Q: The target is (S)-benzoin forming benzil reductase, or possibly one domain of it: MNYLIITGGTRGLGEEIVKSFAKEDTHIISIARGENQELQALVEARGGKFTPIQFDLADIEKVENLMEEVFHRIDKKSANSIHLVNNAGIVAPIKPIERCEAEEIIKSQHVNLVAPMLMISSFCKMTASLHCEKRVINVSSGAAKRPIFGWSSYGSSKAGLDLFSQGAALDQEKTEHPVKVLSFYPGIMDTDMQAEIRSSAKEDFINVETFQNYKEEGKLLPPKQVAEVVVQLLETDSFPNGEVVAVQDYL

The starting binder is a nanobody, with both chains numbered sequentially: DVQLVESGGGLVQAGGSLRLSCAASGFTIYEATMYWGRQAPGKGREWVSGIFAGGDETAYASSVKGRFTISRDNAKNTLYLQMNNLKPEDTALYYCVKRGYGGDGYGSDGPVQDYWGQGTQVTVSS

Folding the sequences together gives this model.
């Protein structure tokens, strides 16, 4: 049995990762606030298992209990692989720092950074004695590399996630059965998240026209293509442990 | 504005067939994941069948698999549900649904929600 624990698996890139991973001898544990029963039915039709868990990642104080629930669904002794994809994220707030509400900033950091940190910590604890393949892919963004007007919350959360991914990989190298961790830049995809960015007012996000032009010029990556790279990275013999990788390096 | 208008419901004897239609406006149906839901009297809403955005992939509830077929006509911007070998337990108010923005509950400002039509009644007599 090959297990995939994925956040944000019901839409966009997450949905395509689930579709690309699903086959016989797979068990997908999907963590999301909403439902996607057509996705569950598709996974089951391919001979896989799909376990939806409704959860709000902003509830960071409950993440450890969530991970206990997740691992009750995993037969650790017979598992061939156990993987975690931290895919869920929010791009809001998209506006200058003086116009952000405190709760928006806090929620951004909780969903994009703190919840993944807690999930990775619990994953490492709960798999420490297991000999199977154990991999974590954290979906990050090129926005982590430099400041972008109106995106201080998002960019900082992803920069923090990149550094945390590198640190977790380093710590795990000192263990007998290491979890391998990378941070992944998915590029600019045709998703609802990108549509949200393109709907920003110019005074809130000066670069909005650049992103509108990406859509108009056909430069957006198909989420299916990006998801196939993620699944390739989960299954490769040469996982780039401790690295920050970009989808463009695998196209 | 997103609008979904269902039609094609009615009274049919067990073993019969109906075809439901959903005229969509305010968006391009090919670019959205669409599904049919239903609600029997005194029961909660039940997912019936879905068709994924950007392709022909479909999915079915076990209770309708092999009897129901979901499809769409992109030129008419219309979703269909062909229902064959109908049973009394298929009696319900049937809804056309557009899967909402950010269905995992994360993404843009505002609530993540699906867009529901008003429904069309299907009644299967024994």
């Amino acid at each position: 049995m090959n297990y995939l624990i994925i956040t944000g698996g019901t839409r966009g890139l997450g949905e395509e990762i689930v579709k690309s991973f699903a086959k016989e001898d797979t068990h997908i544990i999907s963590i999301a606030r909403g439902e996607n029963q057509e996705l569950q039915a598709l996974v089951e039709a391919r001979g896989g298992k799909f376990t939806p868990i409704q959860f709000d990642l902003a509830d960071i104080e409950k993440v450890e209990n969530l991970m206990e629930e997740v691992f009750h669904r995993i037969d650790k002794k017979s598992a061939n692989s156990i993987h975690l994809v931290n895919n869920a994220g929010i791009v809001a707030p998209i506006k200058p720092i003086e116009r952000c509400e405190a709760e928006e900033i806090i929620k951004s950091q909780h969903v994009n950074l703190v919840a993944p940190m807690l999930m990775i910590s619990s994953f490492c604890k709960m798999t420490a004695s297991l000999h199977c393949e154990k991999r974590v892919i954290n979906v990050s963004s090129g926005a982590a590399k430099r400041p972008i007007f109106g995106w201080s919350s998002y960019g900082s959360s992803k920069a923090g996630l990149d550094l945390f991914s590198q640190g977790a990989a380093l710590d795990q190298e000192k263990t007998e059965h290491p979890v391998k961790v990378l941070s992944f830049y998915p590029g600019i995809m045709d998703t609802d998240m990108q549509a949200e960015i393109r709907s920003s007012a110019k005074e809130d996000f000066i670069n909005v026209e650049t992103f509108q032009n990406y859509k108009e010029e056909g430069k957006l990556l198909p989420p299916k293509q990006v998801a196939e790279v993620v699944v390739q990275l989960l299954e490769t013999d040469s996982f780039p442990n401790g690295e920050v990788v970009a989808v463009q390096d695998y196209l | 504005d997103v609008q979904l208008v269902e039609s094609g419901g009615g009274l049919v004897q067990a073993g019969g067939s109906l075809r439901l239609s959903c005229a969509a406006s305010g968006f391009t149906i090919y670019e959205a994941t669409m599904y049919w839901g239903r609600q029997a009297p005194g029961k909660g809403r039940e997912w019936v069948s879905g068709i994924f955005a950007g392709g022909d992939e479909t999915a079915y509830a076990s209770s309708v698999k092999g009897r129901f077929t979901i499809s769409r006509d992109n030129a008419k911007n219309t979703l269909y549900l062909q229902m064959n070998n109908l049973k009394p337990e298929d009696t319900a108010l049937y809804y056309c649904v557009k899967r909402g923005y950010g269905g995992d509950g994360y993404g843009s400002d505002g609530p993540v929600q699906d867009y529901w039509g008003q429904g069309t009644q299907v009644t299967v007599s024994s």

How does it sit?

A: Every structure and outcome here is a model's prediction, with no binding measurements behind it. The binder's Thr33 in CDR1, framework Trp47, and Phe52 and Ala59 in CDR2 gather around the target's helical Glu38. Nearby, binder Glu57 forms salt bridges with target Lys19 and Arg46. In CDR3, Arg99 pairs with target Glu38, Asp114 pairs with target Arg11, and Tyr106 hydrogen-bonds to target Asp56.

Q: The first candidate is G107L. The binder's Gly107, in CDR3, only grazes the target's Gly89 and Ile90. What happens?

A: Predicted affinity increases. Leu107 packs against target Asp192 and Met193, so a hydrophobic side chain probably fills space that glycine leaves empty. Elsewhere, binder Ala59 reaches target Ala41, while Arg99 stops packing against target Arg11. This candidate becomes the parent sequence.

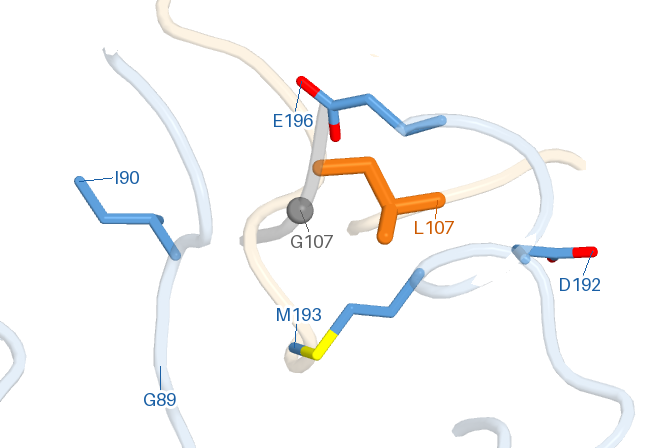
G107L near target Gly89, Ile90, Asp192 and Met193, with the old residue gray, the new one orange and target residues blue. These views use one predicted model apiece and draw its polar contacts as dashes; the text goes by what most predictions agree on, which may be fewer bonds.

Q: What about G100S, S108N and P111L together in CDR3? Gly100 hydrogen-bonds through its backbone to target Arg11, while Ser108 and Pro111 have no lasting contacts.

A: The combination is computed to be favorable and is carried forward. Ser100 has no stable partner, but Asn108 packs against target Gly8 and Arg11 and hydrogen-bonds to the Leu13 backbone. Leu111 rests on target Arg33, and binder Gly105 gains a backbone hydrogen bond with target Val91. CDR3 appears better anchored, though no single swap can take the credit.

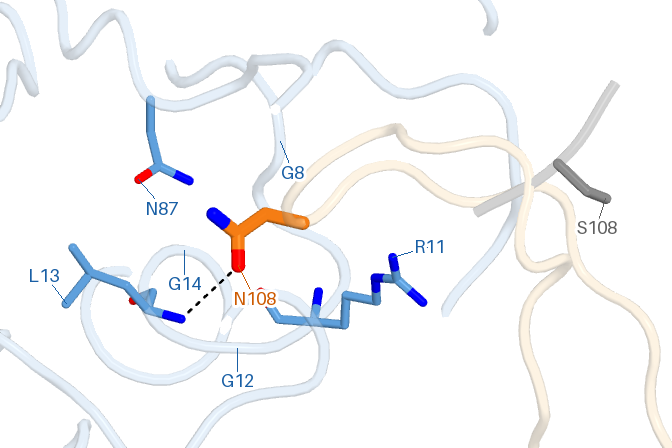
S108N near target Gly8, Arg11 and Leu13, with the old binder overlaid on the new pose.

Q: The binder's Arg99 forms a salt bridge with target Glu38. How does R99I fare?

A: It is predicted to be severely damaging, and the model cannot place the binder reliably. Isoleucine has no charge to offer the glutamate, which may explain the loss. The parent sequence stays.

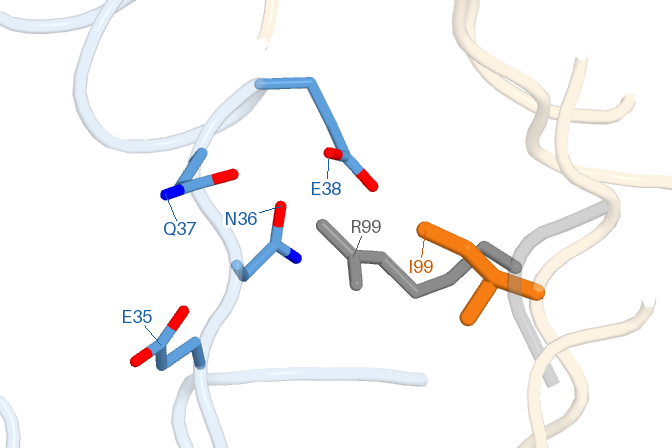
R99I near target Glu35 and Glu38, overlaid on the earlier pose.

Q: N108Q lengthens the binder side chain that touches target Gly8, Arg11 and the Leu13 backbone. What does that do?

A: Predicted affinity decreases sharply, so the swap is dropped. Gln108 merely brushes target Arg11, and the binder also loses Gly105's bond to Val91 and Leu111's packing on Arg33. The amide is the same, so the extra methylene probably keeps it from fitting against the target backbone.

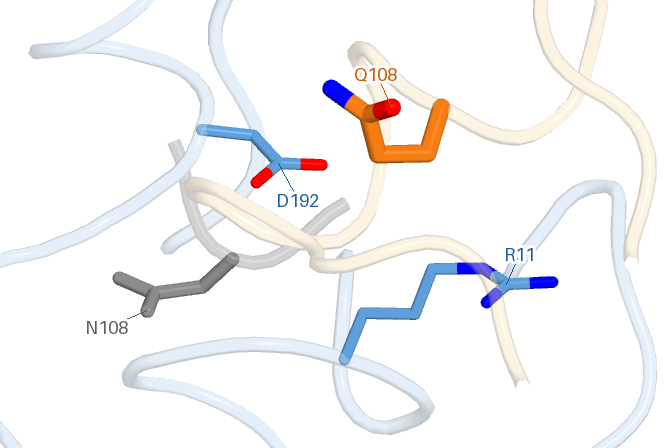
N108Q near target Arg11 and Asp192, with the old binder overlaid on the new pose.

Q: Next come L107I and L111I. Binder Leu107 now lies against target Gly89, Val91 and Met193, with a backbone hydrogen bond to Gly89, and Leu111 touches Arg33. What is the result?

A: The pair is superior by the score and becomes the parent sequence. Ile107 keeps those contacts and adds target Ile90, while Ile111 stays on Arg33. Branching nearer the backbone may suit these sites, but the swaps' contributions cannot be separated.

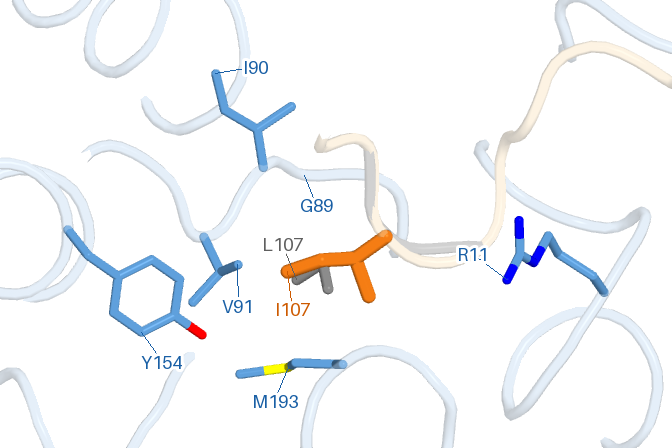
L107I among target Gly89, Ile90, Val91 and Met193.

Q: Binder Arg99 now hydrogen-bonds to target Gln37 as well as pairing with Glu38. What about R99S?

A: It is computed to be highly unfavorable, with no trustworthy pose, and is discarded. Serine is polar but short and neutral. Taken with isoleucine, this suggests that the site needs arginine's reach, its charge, or both.

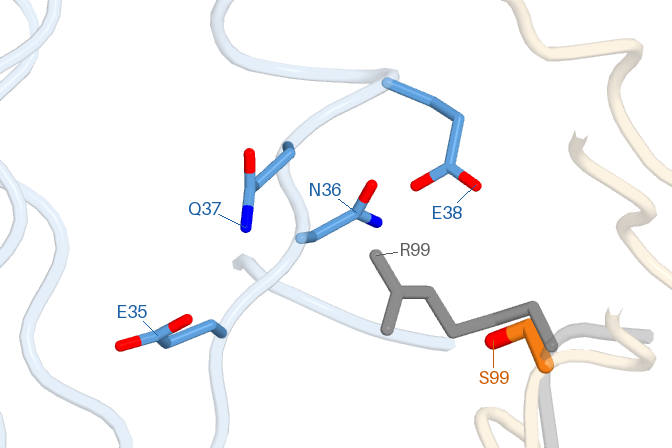
R99S near target Gln37 and Glu38.

Q: In CDR2, Glu57 pairs with target Lys19 and Arg46, and Ala59 sits against Glu38 and Ala41. What do E57Q and A59W do together?

A: The candidate is far inferior by the score, and its placement is uncertain. Glutamine gives up the negative charge, and tryptophan may crowd the target helix. Either could be responsible, and neither is kept.

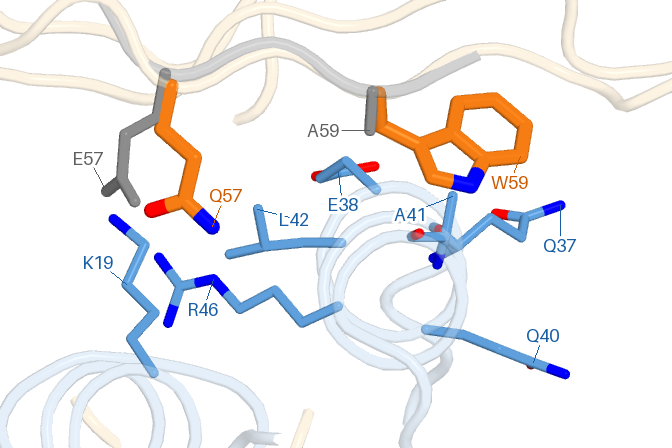
E57Q and A59W near target Lys19, Glu38, Ala41 and Arg46, overlaid on the earlier pose.

Q: The binder's Phe52 nestles among target Glu15, Lys19, Glu38, Leu39 and Leu42. How does F52L compare?

A: Predicted affinity decreases steeply, and no dependable pose emerges. Leucine is still hydrophobic, but probably cannot fill this space between helices as the flat ring does. Phe52 stays.

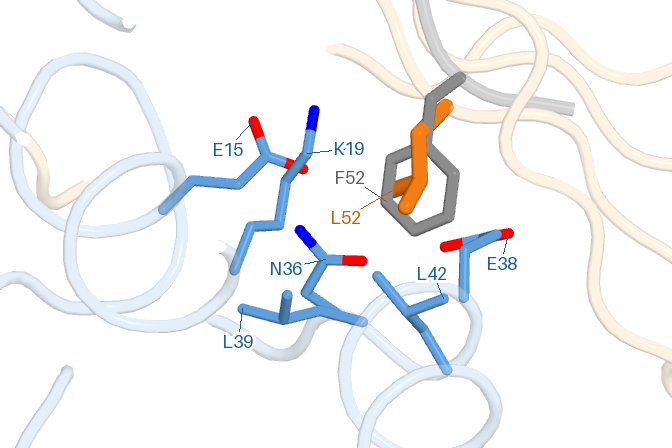
F52L among target Glu15, Lys19, Leu39 and Leu42.

Q: Consider E57Y, G105S and G110A. Binder Glu57 has its salt bridges, Gly105 bonds to the target's Val91 backbone, and Gly110 lightly touches Arg11, Arg33 and Gly34. What follows?

A: The set is predicted to be very damaging and is rejected, with no convincing pose. Losing the charge pairs could be enough, or added side chains might hinder the turns of CDR3.

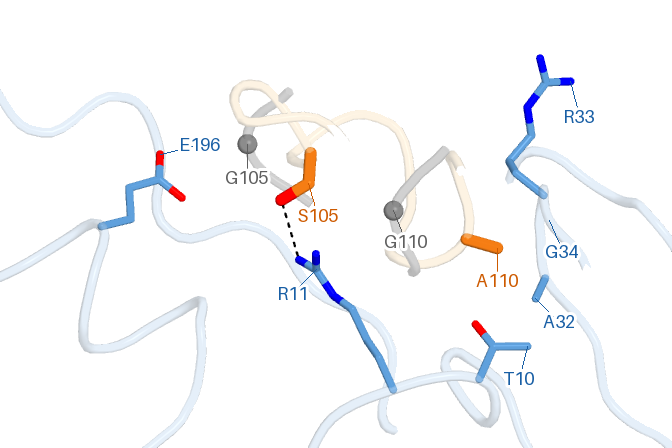
G105S and G110A with target Arg11, Arg33, Gly34 and Glu196.

Q: What about G110P alone, at that same lightly touching glycine?

A: It is computed to be strongly unfavorable, so the parent sequence stands. The pose shifts, and Pro110 finds no lasting partner. New contacts appear, including backbone hydrogen bonds from binder Ser100 to target Arg11 and from Gly102 to Asp192. However, binder Arg99, Asp104 and Gly105 lose their respective bonds to target Gln37, Arg33 and Val91. Proline's rigid backbone probably reshapes the loop.

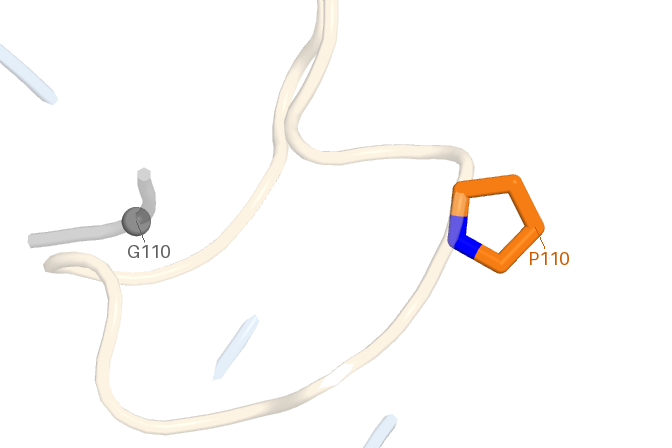
G110P, with the old binder overlaid on the new pose and no target residue close enough to draw.

Q: Another candidate combines Y35G, Y101L and D109N. Binder Tyr35, in CDR1, skims target Glu38. Tyr101 packs on Arg11 and bonds to the Thr10 backbone, while Asp109 touches Ala32 and holds Arg33 through hydrogen bonds and a salt bridge. How does it do?

A: It is much inferior by the score, cannot be positioned with confidence, and is set aside. Leucine lacks tyrosine's hydroxyl, asparagine lacks the charge, and glycine may leave a cavity. Which matters most is unresolved.

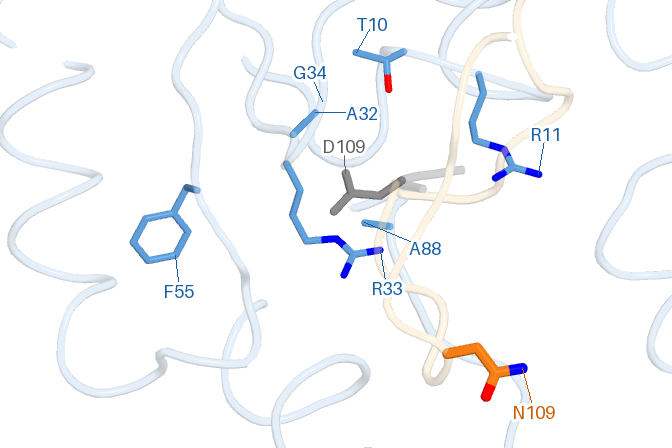
D109N near target Ala32 and Arg33, overlaid on the earlier pose.

Q: And F52W with N108I? Binder Phe52 occupies its site between helices, and Asn108 touches target Gly8 and hydrogen-bonds to Asn87 and the Leu13 backbone.

A: Predicted affinity decreases greatly, leaving no reliable pose, and both swaps are dropped. Tryptophan may be too large, and isoleucine's side chain cannot hydrogen-bond. The blame could lie with either.

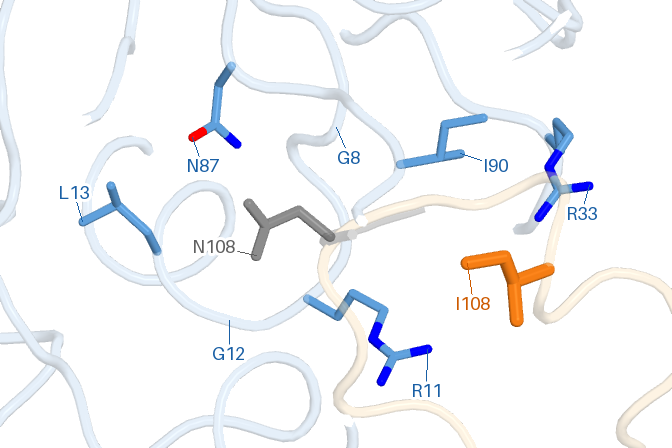
N108I near target Gly8, Leu13 and Asn87, overlaid on the earlier pose.

Q: Gly102 in CDR3 makes only glancing contact with target Arg11. What does G102L do?

A: It is predicted to be advantageous and joins the parent sequence. Leu102 has no persistent target contact, so its own contacts do not explain the gain. Elsewhere, binder Glu57 packs on target Leu42 and Asn108 bonds to the Asn87 backbone, while Arg99 loses its bond to Gln37. An indirect effect on loop shape is possible.

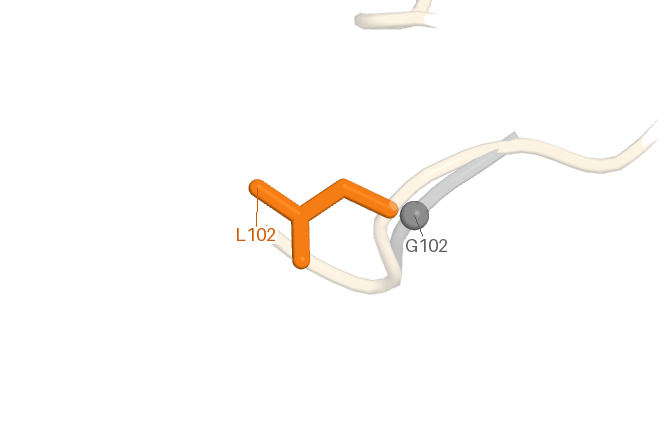
G102L, with no target residue close enough to draw.

Q: How about E57M, R99Y and I111M? Binder Glu57 contacts target Lys19, Leu42 and Arg46, Arg99 pairs with Glu38, and Ile111 leans on Arg33.

A: This is computed to be very unfavorable, with an unresolved pose, and is not kept. Removing the salt bridges at both 57 and 99 is a plausible cause, although no swap is isolated here.

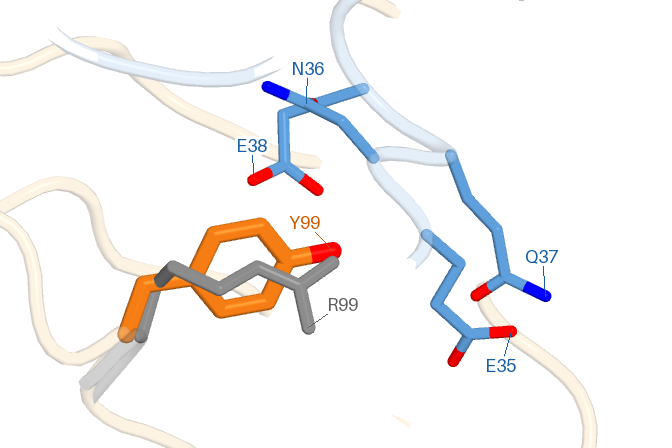
R99Y near target Gln37 and Glu38, overlaid on the earlier pose.

Q: F52Y adds a hydroxyl to the binder ring lying among target Glu15, Lys19, Glu38, Leu39 and Leu42. What is the effect?

A: It is predicted to be heavily damaging, and no credible pose results. The hydroxyl may lack room or a bonding partner. Since leucine also fares badly, the site seems to select for phenylalanine's particular shape. The parent sequence is unchanged.

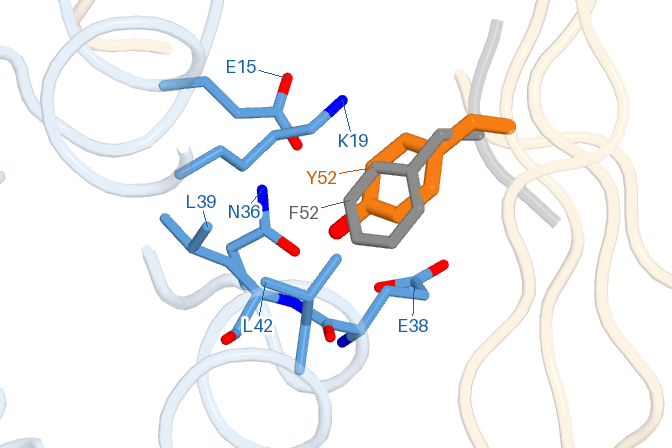
F52Y among target Glu15, Lys19, Leu39 and Leu42.

Q: Take Y35R, G105F and Y106D. Binder Tyr35 skims target Glu38, and Gly105 bonds to the Val91 backbone. Tyr106 packs against Arg33, Ile90, Lys107 and Val111 and hydrogen-bonds to Asp56. How do they fare?

A: The candidate is far inferior by the score and is not adopted. Arg35 forms salt bridges with target Glu35 and Glu38, Phe105 packs on Ala92 and Glu196, and Asp106 pairs with Arg33 while touching Ile90. However, binder Arg99 trades Glu38 for Glu35, and Ala59 leaves Ala41 and Leu42. The new contacts apparently cannot offset these changes and the loss of Tyr106's ring.

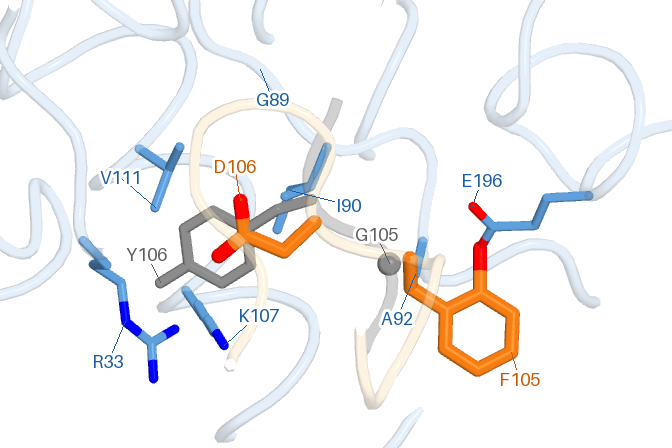
Y106D and G105F near target Arg33, Ile90, Ala92 and Glu196.

Q: Which design comes out best overall?

A: The one carrying G100S, G102L, G107I, S108N and P111I, all in CDR3. It is far superior to the start by the score, and its interface is modelled with confidence: DVQLVESGGGLVQAGGSLRLSCAASGFTIYEATMYWGRQAPGKGREWVSGIFAGGDETAYASSVKGRFTISRDNAKNTLYLQMNNLKPEDTALYYCVKRSYLGDGYINDGIVQDYWGQGTQVTVSS

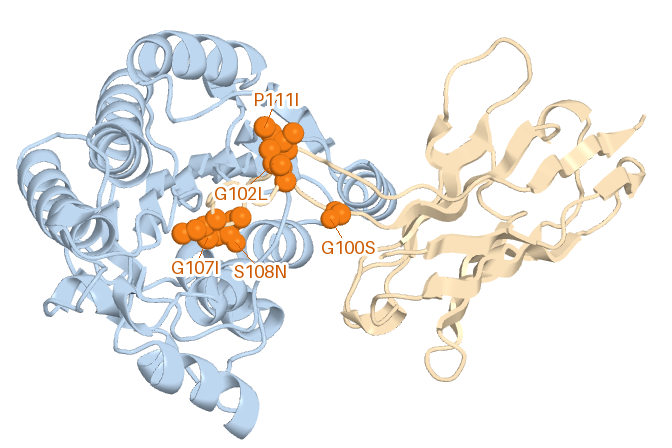
The final complex, with the target pale blue, the binder pale orange and the changed side chains as orange spheres.

Q: What does this target want from a binder?

A: Against the target helices, the predictions favor phenylalanine at binder position 52 and arginine at 99 facing Glu38, both supported by single swaps. Trp47, a small residue at 59 and an acid at 57 facing Lys19 and Arg46 complete that patch, though the evidence for them is less direct.

In CDR3, they favor a branched hydrophobic residue at 107 against target Gly89, Ile90, Val91, Tyr154 and Met193, and asparagine's short amide at 108 for Leu13 and Asn87. Leucine at 102 helps for unclear reasons. The best model also keeps tyrosines at 101 and 106 and glycines at 105 and 110, with Asp104, Asp109 and Ile111 around target Arg33.

The predictions argue against leucine or tyrosine at 52, losing the charge at 99, glutamine at 108 and proline at 110. They also discourage trading established packing for new salt bridges.